# Mutating a minibinder against an organic solvent tolerance-like domain

The target was the organic solvent tolerance-like N-terminal domain-containing protein from a Gammaproteobacteria bacterium.

Target sequence: MRTILLGFFMLVVSSFTLADHHALSLEARQARTEMTITSIDLGNEESVITAEANMGEYGRTYASYHLSYNRDGNGGTYTAQGRGYVDDTTMLSAYAAGTWHRDGVLIVMDEIVNLSDGTQNLGRIVVNPLARTMVMDVYILK

Starting binder sequence: DDDIEEIIEAALRFDEDPEAFFDLRDLARDFNIRLHIIFDDDGGFYVTINLNNKDDDDDDEIIRFFIKLIS

Modelled complex:
């Protein structure tokens, strides 16, 4: 590669990126959002948490989280379903799957979300049962 | 019943003891029962204890009570 051509080509190439399907880069989809827990169902090997909030671009939202327990009860997998009412005529639905674990008095959840408009997100959720809150960070996957 | 008393005692701590949620979860596991908690807008909550003995006669044993949290 010639030095002069490399210098000029690097200016052009540096503003021009190709997709790398193996690379993961996380940009926030929206600001950190808080949901309020509305109900909790506790079973011997599973639980269900319902929550609601206003979630920025997704409008007013309602969600249910279905946690399954590992043997020790301190972690597991979960699925979630949600609906967001963006405005009077627009509704989005979402399905998520992920993992959860207990961290002291908190529950930490990591999920992948597919929405009905084709967008996809990575989520980190911290559940605080005492405060009845779920605090969410949402990152762009698609 | 002593099991029900333990559940009530843990539920009464729910809004002030950060461990109470996990205590209730552990009680549901230890007693093999289902607890349903619905939070009221005014700061109380309802607790439903499902003592379902599914194999006996299909009748569910259900205990429901309300806990008013006085802030």
């Amino acid at each position: 590669m010639r030095t002069i051509l490399l210098g000029f080509f690097m200016l052009v190439v540096s503003s021009f990126t190709l997709a790398d399907h193996h690379a993961l880069s996380l940009e926030a989809r929206q600001a950190r959002t808080e949901m309020t827990i509305t109900s909790i169902d506790l079973g011997n090997e599973e639980s269900v948490i319902t929550a609601e909030a206003n979630m920025g671009e997704y409008g007013r939202t309602y969600a249910s989280y279905h946690l399954s327990y590992n043997r020790d009860g301190n972690g597991g997998t979960y699925t979630a379903q949600g609906r967001g009412y963006v405005d009077d005529t627009t509704m989005l639905s979402a399905y998520a799957a992920g993992t959860w674990h207990r961290d002291g008095v908190l529950i930490v959840m990591d999920e992948i979300v597919n929405l009905s408009d084709g967008t996809q997100n990575l989520g980190r959720i911290v559940v605080n049962p005492l405060a009845r809150t779920m605090v969410m960070d949402v990152y762009i996957l698609k | 019943d002593d099991d029900i008393e333990e559940i009530i005692e843990a539920a009464l701590r729910f809004d002030e003891d950060p461990e109470a949620f996990f205590d209730l979860r552990d009680l549901a596991r230890d007693f093999n029962i289902r607890l349903h908690i619905i939070f009221d807008d005014d700061g109380g909550f309802y607790v439903t204890i499902n003592l379902n003995n599914k194999d006996d006669d299909d009748d569910d044993e259900i205990i429901r009570f309300f806990i008013k949290l006085i802030s």

All structures and binding outcomes described here were predicted by computation rather than measured.

## L24M/H36M

In the starting binder, L24 on the second helix grazed target L42, while H36 on the first strand brushed target S39, I40 and D41. With L24M/H36M, the binder was predicted to hold the target about as well as before. Both methionines made only marginal contact, suggesting that their flexible, nonpolar side chains found little to grip. The starting binder remained the best design so far.

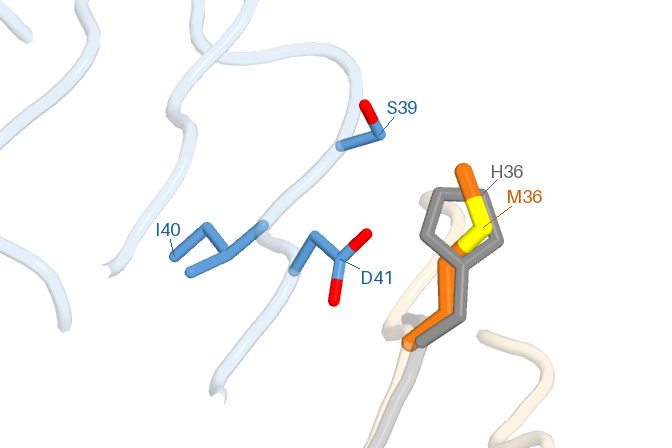
H36M is shown beside target S39, I40 and D41, with the old side chain gray, the new one orange and target residues blue. In every panel, a dashed line is a polar contact in that particular model; the text follows the consensus of the predictions, so the two can differ.

## A28N/F39H

The binder's helical A28 rested against target L42. Its strand residue F39 lay across target I37, T38, S39, I40 and R132, pairing backbones with T38. Modelled with the target, the mutant was seemingly a far weaker binder and was set aside. No reliable bound arrangement emerged. Polar groups may have been costly to bury at these nonpolar contacts, but either mutation could have been responsible.

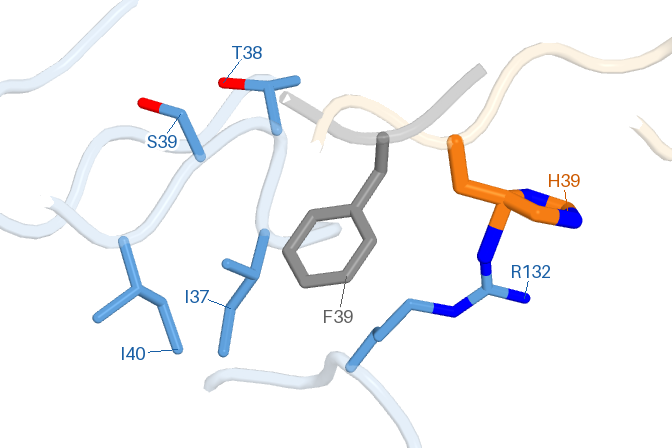
F39H is shown with target I37, T38, S39, I40 and R132.

## E16Q/P18N/F21M

In the loop between the binder's helices, E16 skimmed target L130, and P18 sat against target V105 and L130. On the second helix, F21 nestled among target I40, L42, I107 and P129. With these mutations included, the binder was expected to underperform the starting design. Q16 and N18 preserved the loop contacts, but M21 packed against target P129 alone. Losing the ring's broad hydrophobic coverage was a plausible cause, although it was not tested separately.

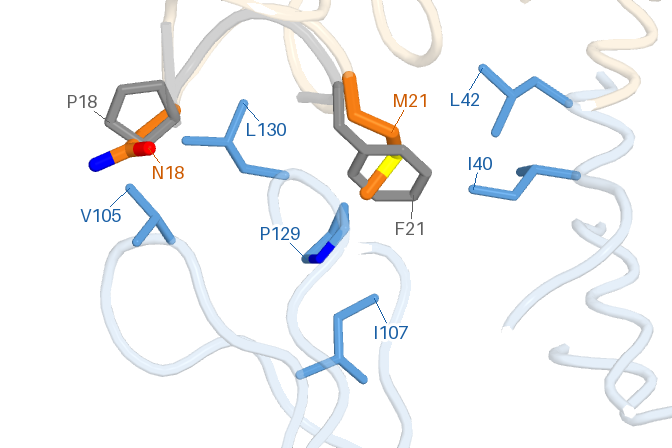
F21M and P18N are shown among target I40, L42, V105, I107, P129 and L130.

## E16N/R25Q/A28F

Binder E16 lay at the fringe of target L130, and A28 met target L42. On the second helix, R25 leaned on target L42 and Y69 and hydrogen-bonded to the backbone of target G73, despite the nearby positive charge of target R102. Predicted engagement of the target waned sharply. The complex could not be modelled with confidence, so the cause remained open: glutamine may have lacked arginine's reach, or phenylalanine may have overfilled alanine's space.

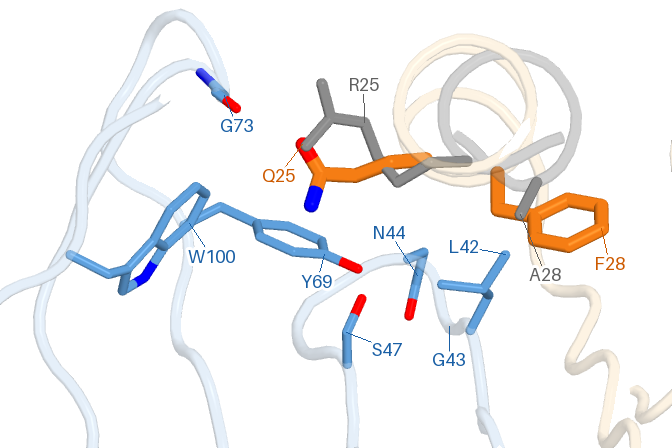
R25Q and A28F are shown near target L42, G43, N44, Y69 and G73.

## E16V/D17V

The binder's acidic loop residues E16 and D17 made only glancing contact with target L130. Computed affinity after E16V/D17V stood far below that of the starting design, and the mutant had no dependable placement. Such light contacts did not explain the loss. Valine branches close to the backbone and suits many turns poorly, so the loop's shape may have suffered.

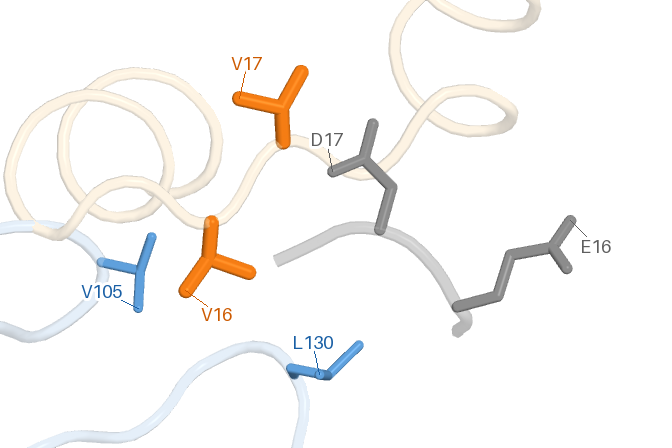
E16V and D17V are shown near target V105 and L130, with the mutant laid onto the earlier design's pose.

## F14A/L24V/R34K

F14, on the binder's first helix, lightly touched target I40, P129 and L130. Binder L24 grazed target L42, and strand residue R34 formed a salt bridge with target D41. With F14A/L24V/R34K, the binder was predicted to bind far less avidly. Its position on the target was uncertain. Smaller hydrophobic residues might have loosened the binder's own packing, while lysine kept the charge of arginine but not its hydrogen-bonding geometry.

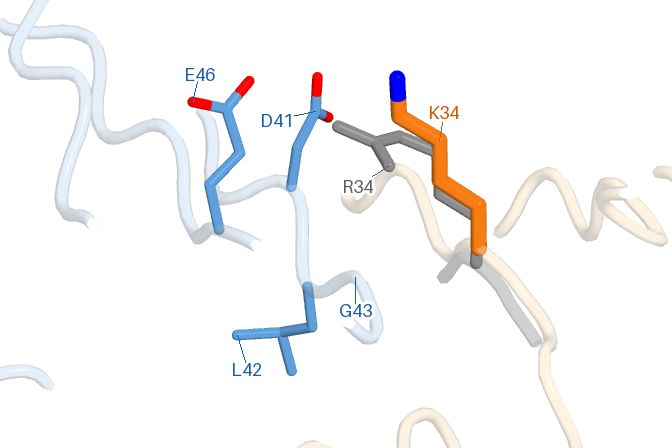
R34K is shown with target D41, L42, G43 and E46.

## F14G/I37M

Binder F14 bordered target I40, P129 and L130, while the binder's strand residue I37 shared a backbone hydrogen bond with target I40. The modelled mutant appeared to be a much weaker binder, with no trustworthy complex to inspect. Glycine removes the side chain and tends to destabilize helices, which made F14G a reasonable suspect, though this pair could not settle the question.

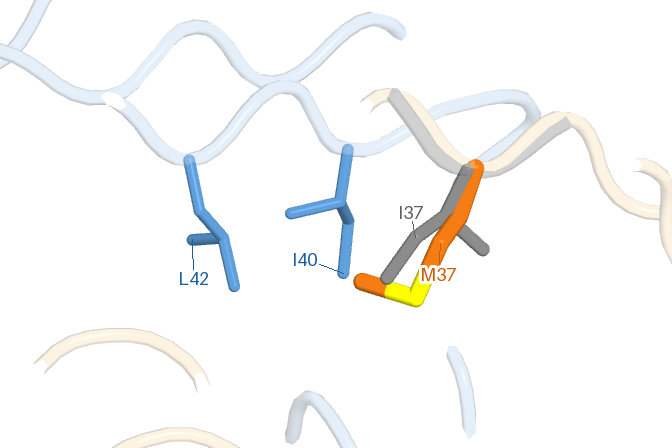
I37M is shown beside target I40 and L42.

## F14N/P18L/F22Q

Binder F14 made its light contacts with target I40, P129 and L130, and P18 rested on target V105 and L130. On the second helix, F22 covered target R102, V105 and I107. As long as it carried these mutations, the binder was expected to fall far short of the starting design. No convincing binding mode was found. Exchanging aromatic rings for polar amides may have weakened both the fold and its hydrophobic contact surface.

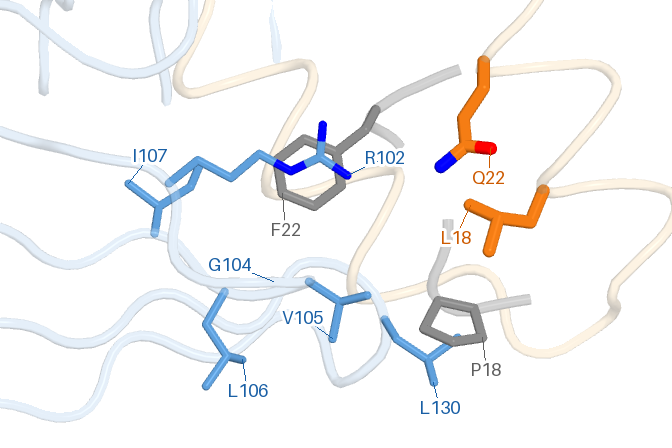
F22Q and P18L are shown near target R102, V105, I107 and L130, with the mutant overlaid on the earlier design's pose.

## E19K/N32T

The binder's helical E19 formed a salt bridge with target R102 and lay against target V105. Its loop residue N32 hydrogen-bonded to target N44. Computed engagement by the E19K/N32T mutant waned. K19 lost the bridge and scarcely reached target V105, while T32 touched target N44 without the hydrogen bond. Reversing a charge beside an arginine probably hurt, but either lost polar interaction could have mattered.

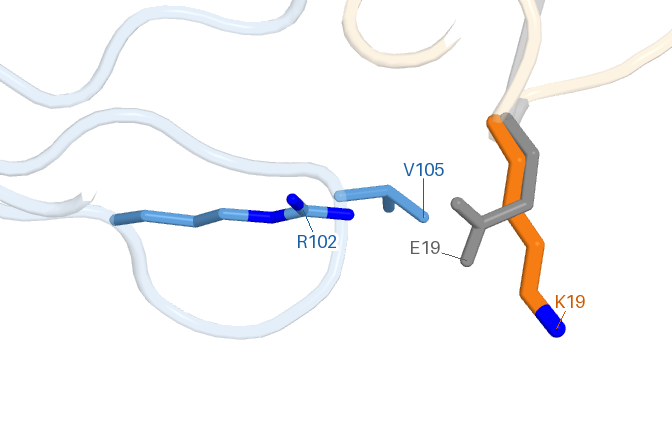
E19K is shown with target R102 and V105.

## D15W/L35I/F39K

The binder's loop residue D15 formed a salt bridge with target R132. In its strand, L35 paired backbones with target L42, and F39 covered target I37 through I40 and R132. Predicted affinity after these mutations stood below that of the starting design. W15 traded the bridge for packing against target P129 and R132. The backbone pairing survived, but the K39 side chain met only target R132, itself positive. Lost aromatic coverage was one likely contributor.

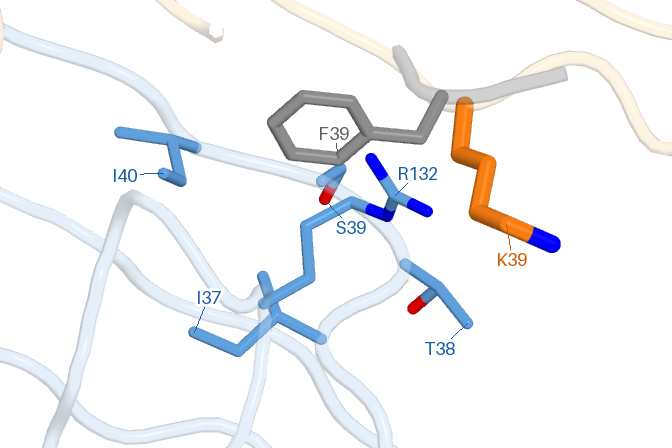
F39K is shown against target I37, T38, S39, I40 and R132.

## F21L/G43M

Binder F21 contacted target I40, L42, I107 and P129, whereas G43, on the binder's second strand, had no persistent target contact. With F21L/G43M, the prediction was for less avid binding. L21 no longer packed against target I107, M43 gained no steady partner, and binder R29 lost its hydrogen bond to the backbone of target N44. As with the earlier methionine, leucine may have filled this patch less fully than phenylalanine, although M43 could also have disturbed the fold.

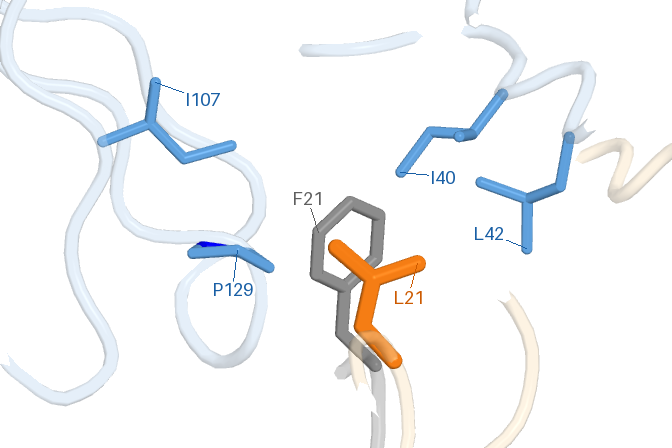
F21L is shown among target I40, L42, I107 and P129.

## I33V/I37M

The binder's loop residue I33 skimmed target L42, G43 and N44, and binder I37 held target I40 through the backbone. Modelled in complex, the mutant was seemingly a stronger binder and became the best design so far. V33 remained peripheral, while M37 kept the backbone bond and added packing against target I40 and L42. Methionine's longer reach into this hydrophobic surface offered a likely explanation, though V33 may have contributed. The result also pointed to F14G as the liability in F14G/I37M.

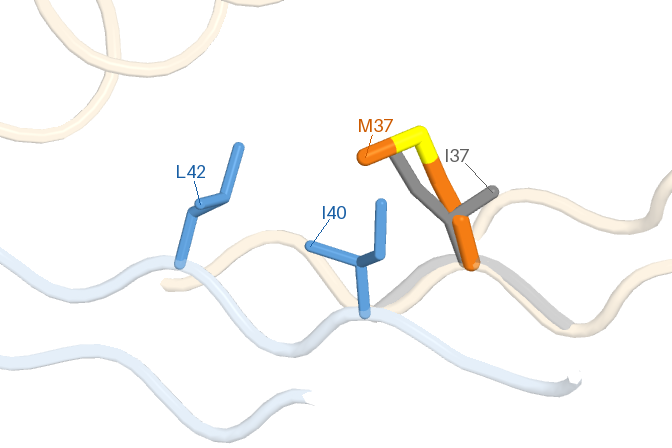
I37M is shown with target I40 and L42.

## P18Y/R25M

In the I33V/I37M background, binder P18 met target V105 and L130, while R25 lay along target L42 and Y69 and bonded to the target G73 backbone. With P18Y/R25M included, the binder was predicted to trail the best design so far. Y18 kept proline's partners, but M25 retained only target L42. Relief from repulsion by target R102 apparently did not offset the lost contacts or any cost of replacing proline.

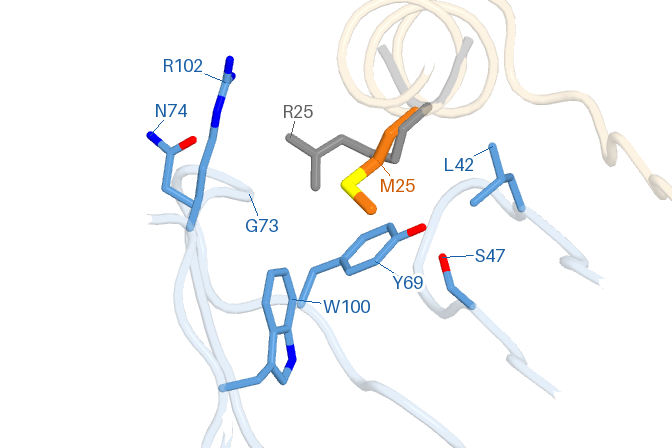
R25M is shown near target L42, Y69, G73 and R102.

## P18I/E19G/I38L

Binder P18 rested on target V105 and L130, E19 engaged target R102 and V105, and strand residue I38 brushed target T38 and S39. Modelled engagement fell steeply in this mutant. I18 and L38 kept their predecessors' contacts, but G19 lost the salt bridge, and binder R29 lost its hydrogen bond to the target R71 backbone. Besides removing a charge, the mutations may have made the start of the second helix too flexible.

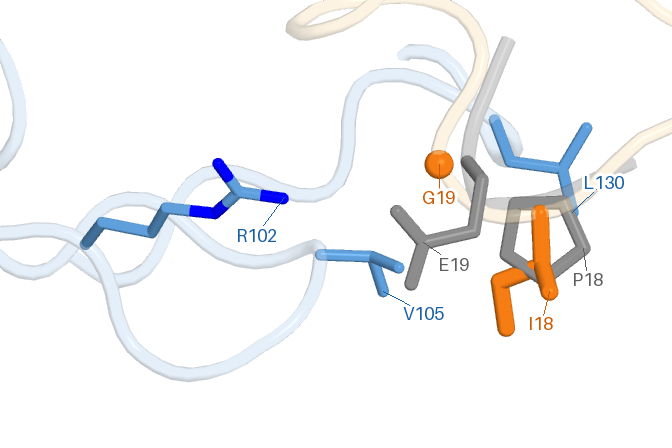
P18I and E19G are shown with target R102, V105 and L130.

## D15E/E16N/H36K

In the best design so far, D15 only grazed target L130 and R132, E16 grazed target L130, and H36 hydrogen-bonded to target D41. Computed affinity after D15E/E16N/H36K stood above that of its parent, and the mutations were carried forward. E15 and N16 had little target contact. K36 packed against target D41, while binder M37 ceased packing against target L42. Lysine may have complemented the acidic aspartate, but no salt bridge appeared, and the contacts did not clearly explain the gain.

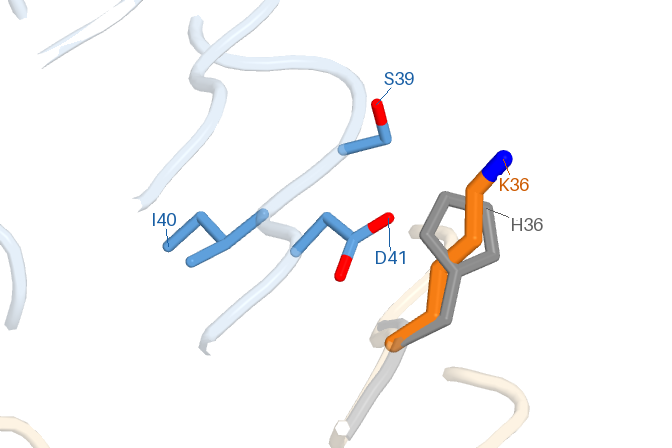
H36K is shown beside target S39, I40 and D41.

## R34N/L35I/F39P

Binder R34 now formed salt bridges with target D41 and E46, and L35 paired with target L42. F39 still covered target I37 through I40 and R132, with a backbone bond to target T38. Carrying R34N/L35I/F39P, the binder was expected to lag far behind the best design so far. N34 hydrogen-bonded to target D41 and I35 kept its pairing, but P39 lost the backbone bond and the packing against target S39 and I40. Proline lacks a backbone amide hydrogen and probably disrupted the strand pairing.

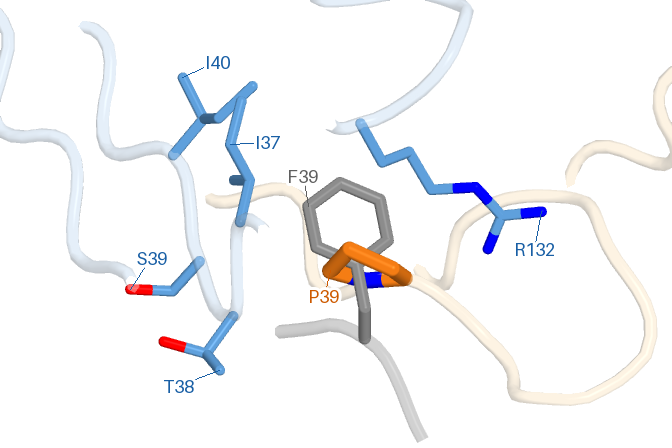
F39P is shown with target I37, T38, S39, I40 and R132.

## F22Y/R25Y

Binder F22 lay against target R102, V105 and I107, while R25 engaged target L42, Y69 and G73. Predicted engagement by the F22Y/R25Y mutant waned greatly. Y22 gained hydrogen bonds to the backbone of target V105 and L106 but left target I107, and Y25 kept arginine's packing and hydrogen bond. Elsewhere, binder R29 lost its bond to target R71, and binder R34 its bridge to target E46. The tyrosines may have gained local contacts at the expense of the wider fit.

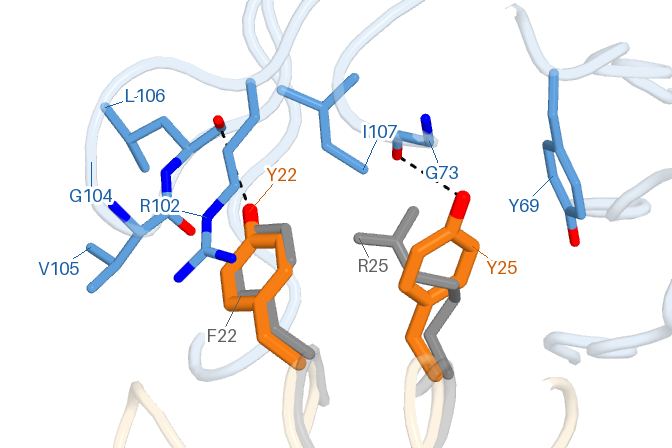
F22Y and R25Y are shown near target Y69, G73, R102, V105, L106 and I107.

## R34N/L35I

Binder R34 bridged to target D41 and E46, and L35 paired backbones with target L42. With R34N/L35I, the binder was predicted to bind more avidly and became the best design so far. N34 hydrogen-bonded to target D41, I35 preserved the pairing, and binder A28 gained packing against target G43. Isoleucine's preference for strands, or a closer fit around the smaller asparagine, may have outweighed the lost salt bridges. Because R34N/L35I/F39P had the same parent, the comparison isolated F39P as the cause of that mutant's large predicted loss.

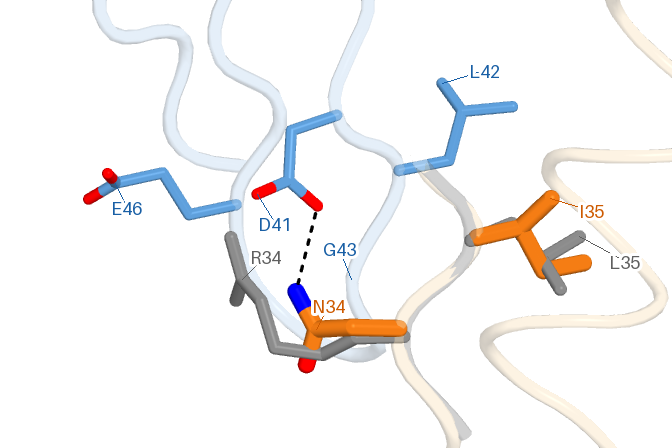
R34N and L35I are shown with target D41, L42, G43 and E46.

## F14Y/P18Y/A28L

Binder F14 skirted target I40, P129, L130 and R132, P18 met target V105 and L130, and A28 fitted against target L42 and G43. Predicted affinity after these mutations stood far below that of the best design so far, and they were not kept. The mutant could not be placed reliably. Every side chain had grown, so crowding was plausible, particularly at position 28, where alanine already lay close to the target.

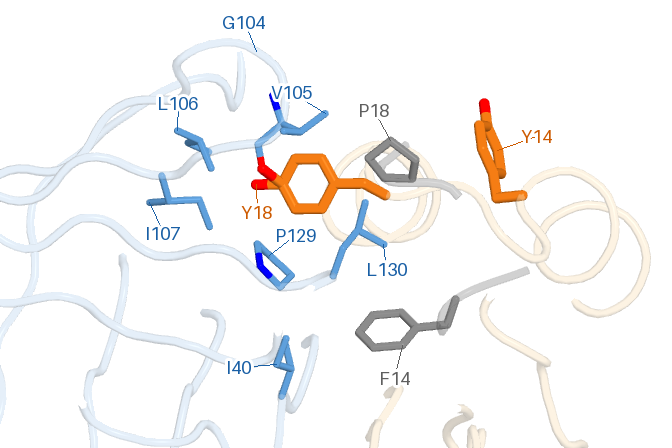
P18Y and F14Y are shown near target I40, V105, I107, P129 and L130.

## The best design: D15E/E16N/I33V/R34N/L35I/H36K/I37M

The overall best design combined I33V/I37M, D15E/E16N/H36K and R34N/L35I. It was predicted to bind far better than the starting design, and its interface was modelled with confidence.

Final binder sequence: DDDIEEIIEAALRFENDPEAFFDLRDLARDFNVNIKMIFDDDGGFYVTINLNNKDDDDDDEIIRFFIKLIS

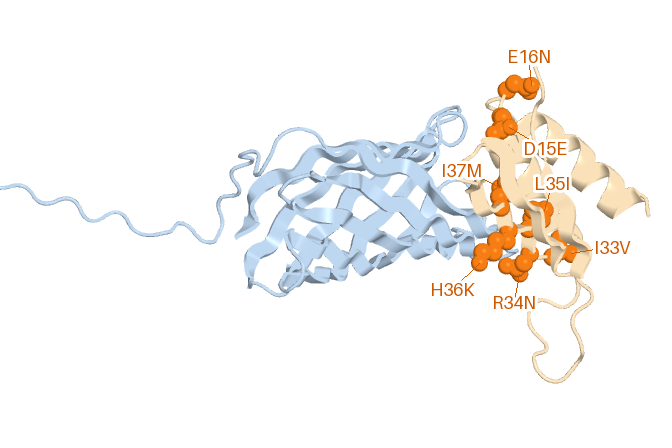
The final complex is shown with the target pale blue, the binder pale orange and the side chains that differ from the start as orange spheres.

## What this target wants from a binder

The predictions favored a binder strand whose backbone at positions 35, 37 and 39 paired with target L42, I40 and T38, respectively. Its preferred side chains were hydrophobic: isoleucine at 35, a long methionine at 37 that reached target I40 and L42 in the final model, and a broad phenylalanine at 39. Beside target D41, polar N34 and positive K36 served well without salt bridges.

On the binder's second helix, the predictions favored F21 against target I40, L42, I107 and P129, and F22 against target R102, V105 and I107. Small A28 fitted beside target L42 and G43. Around these, acidic E19 paired with target R102, while the long arginines R25 and R29 lay against target Y69 and bonded to the target backbone. In the flanking loops, rigid P18 covered target V105 and L130, and polar N32 bonded to target N44.

The clearest thing to avoid was proline at binder position 39. The predictions also disfavored every mutant that enlarged A28, removed the charge of E19, or replaced F14, P18, F21, F22, R25 or F39, as well as the one with valines at 16 and 17. Because these mutations came in groups, their individual costs remained uncertain. Even so, the predictions favored preserving the aromatic contacts and backbone pairing, along with residues such as binder F14 that had little target contact but may have held the binder in shape.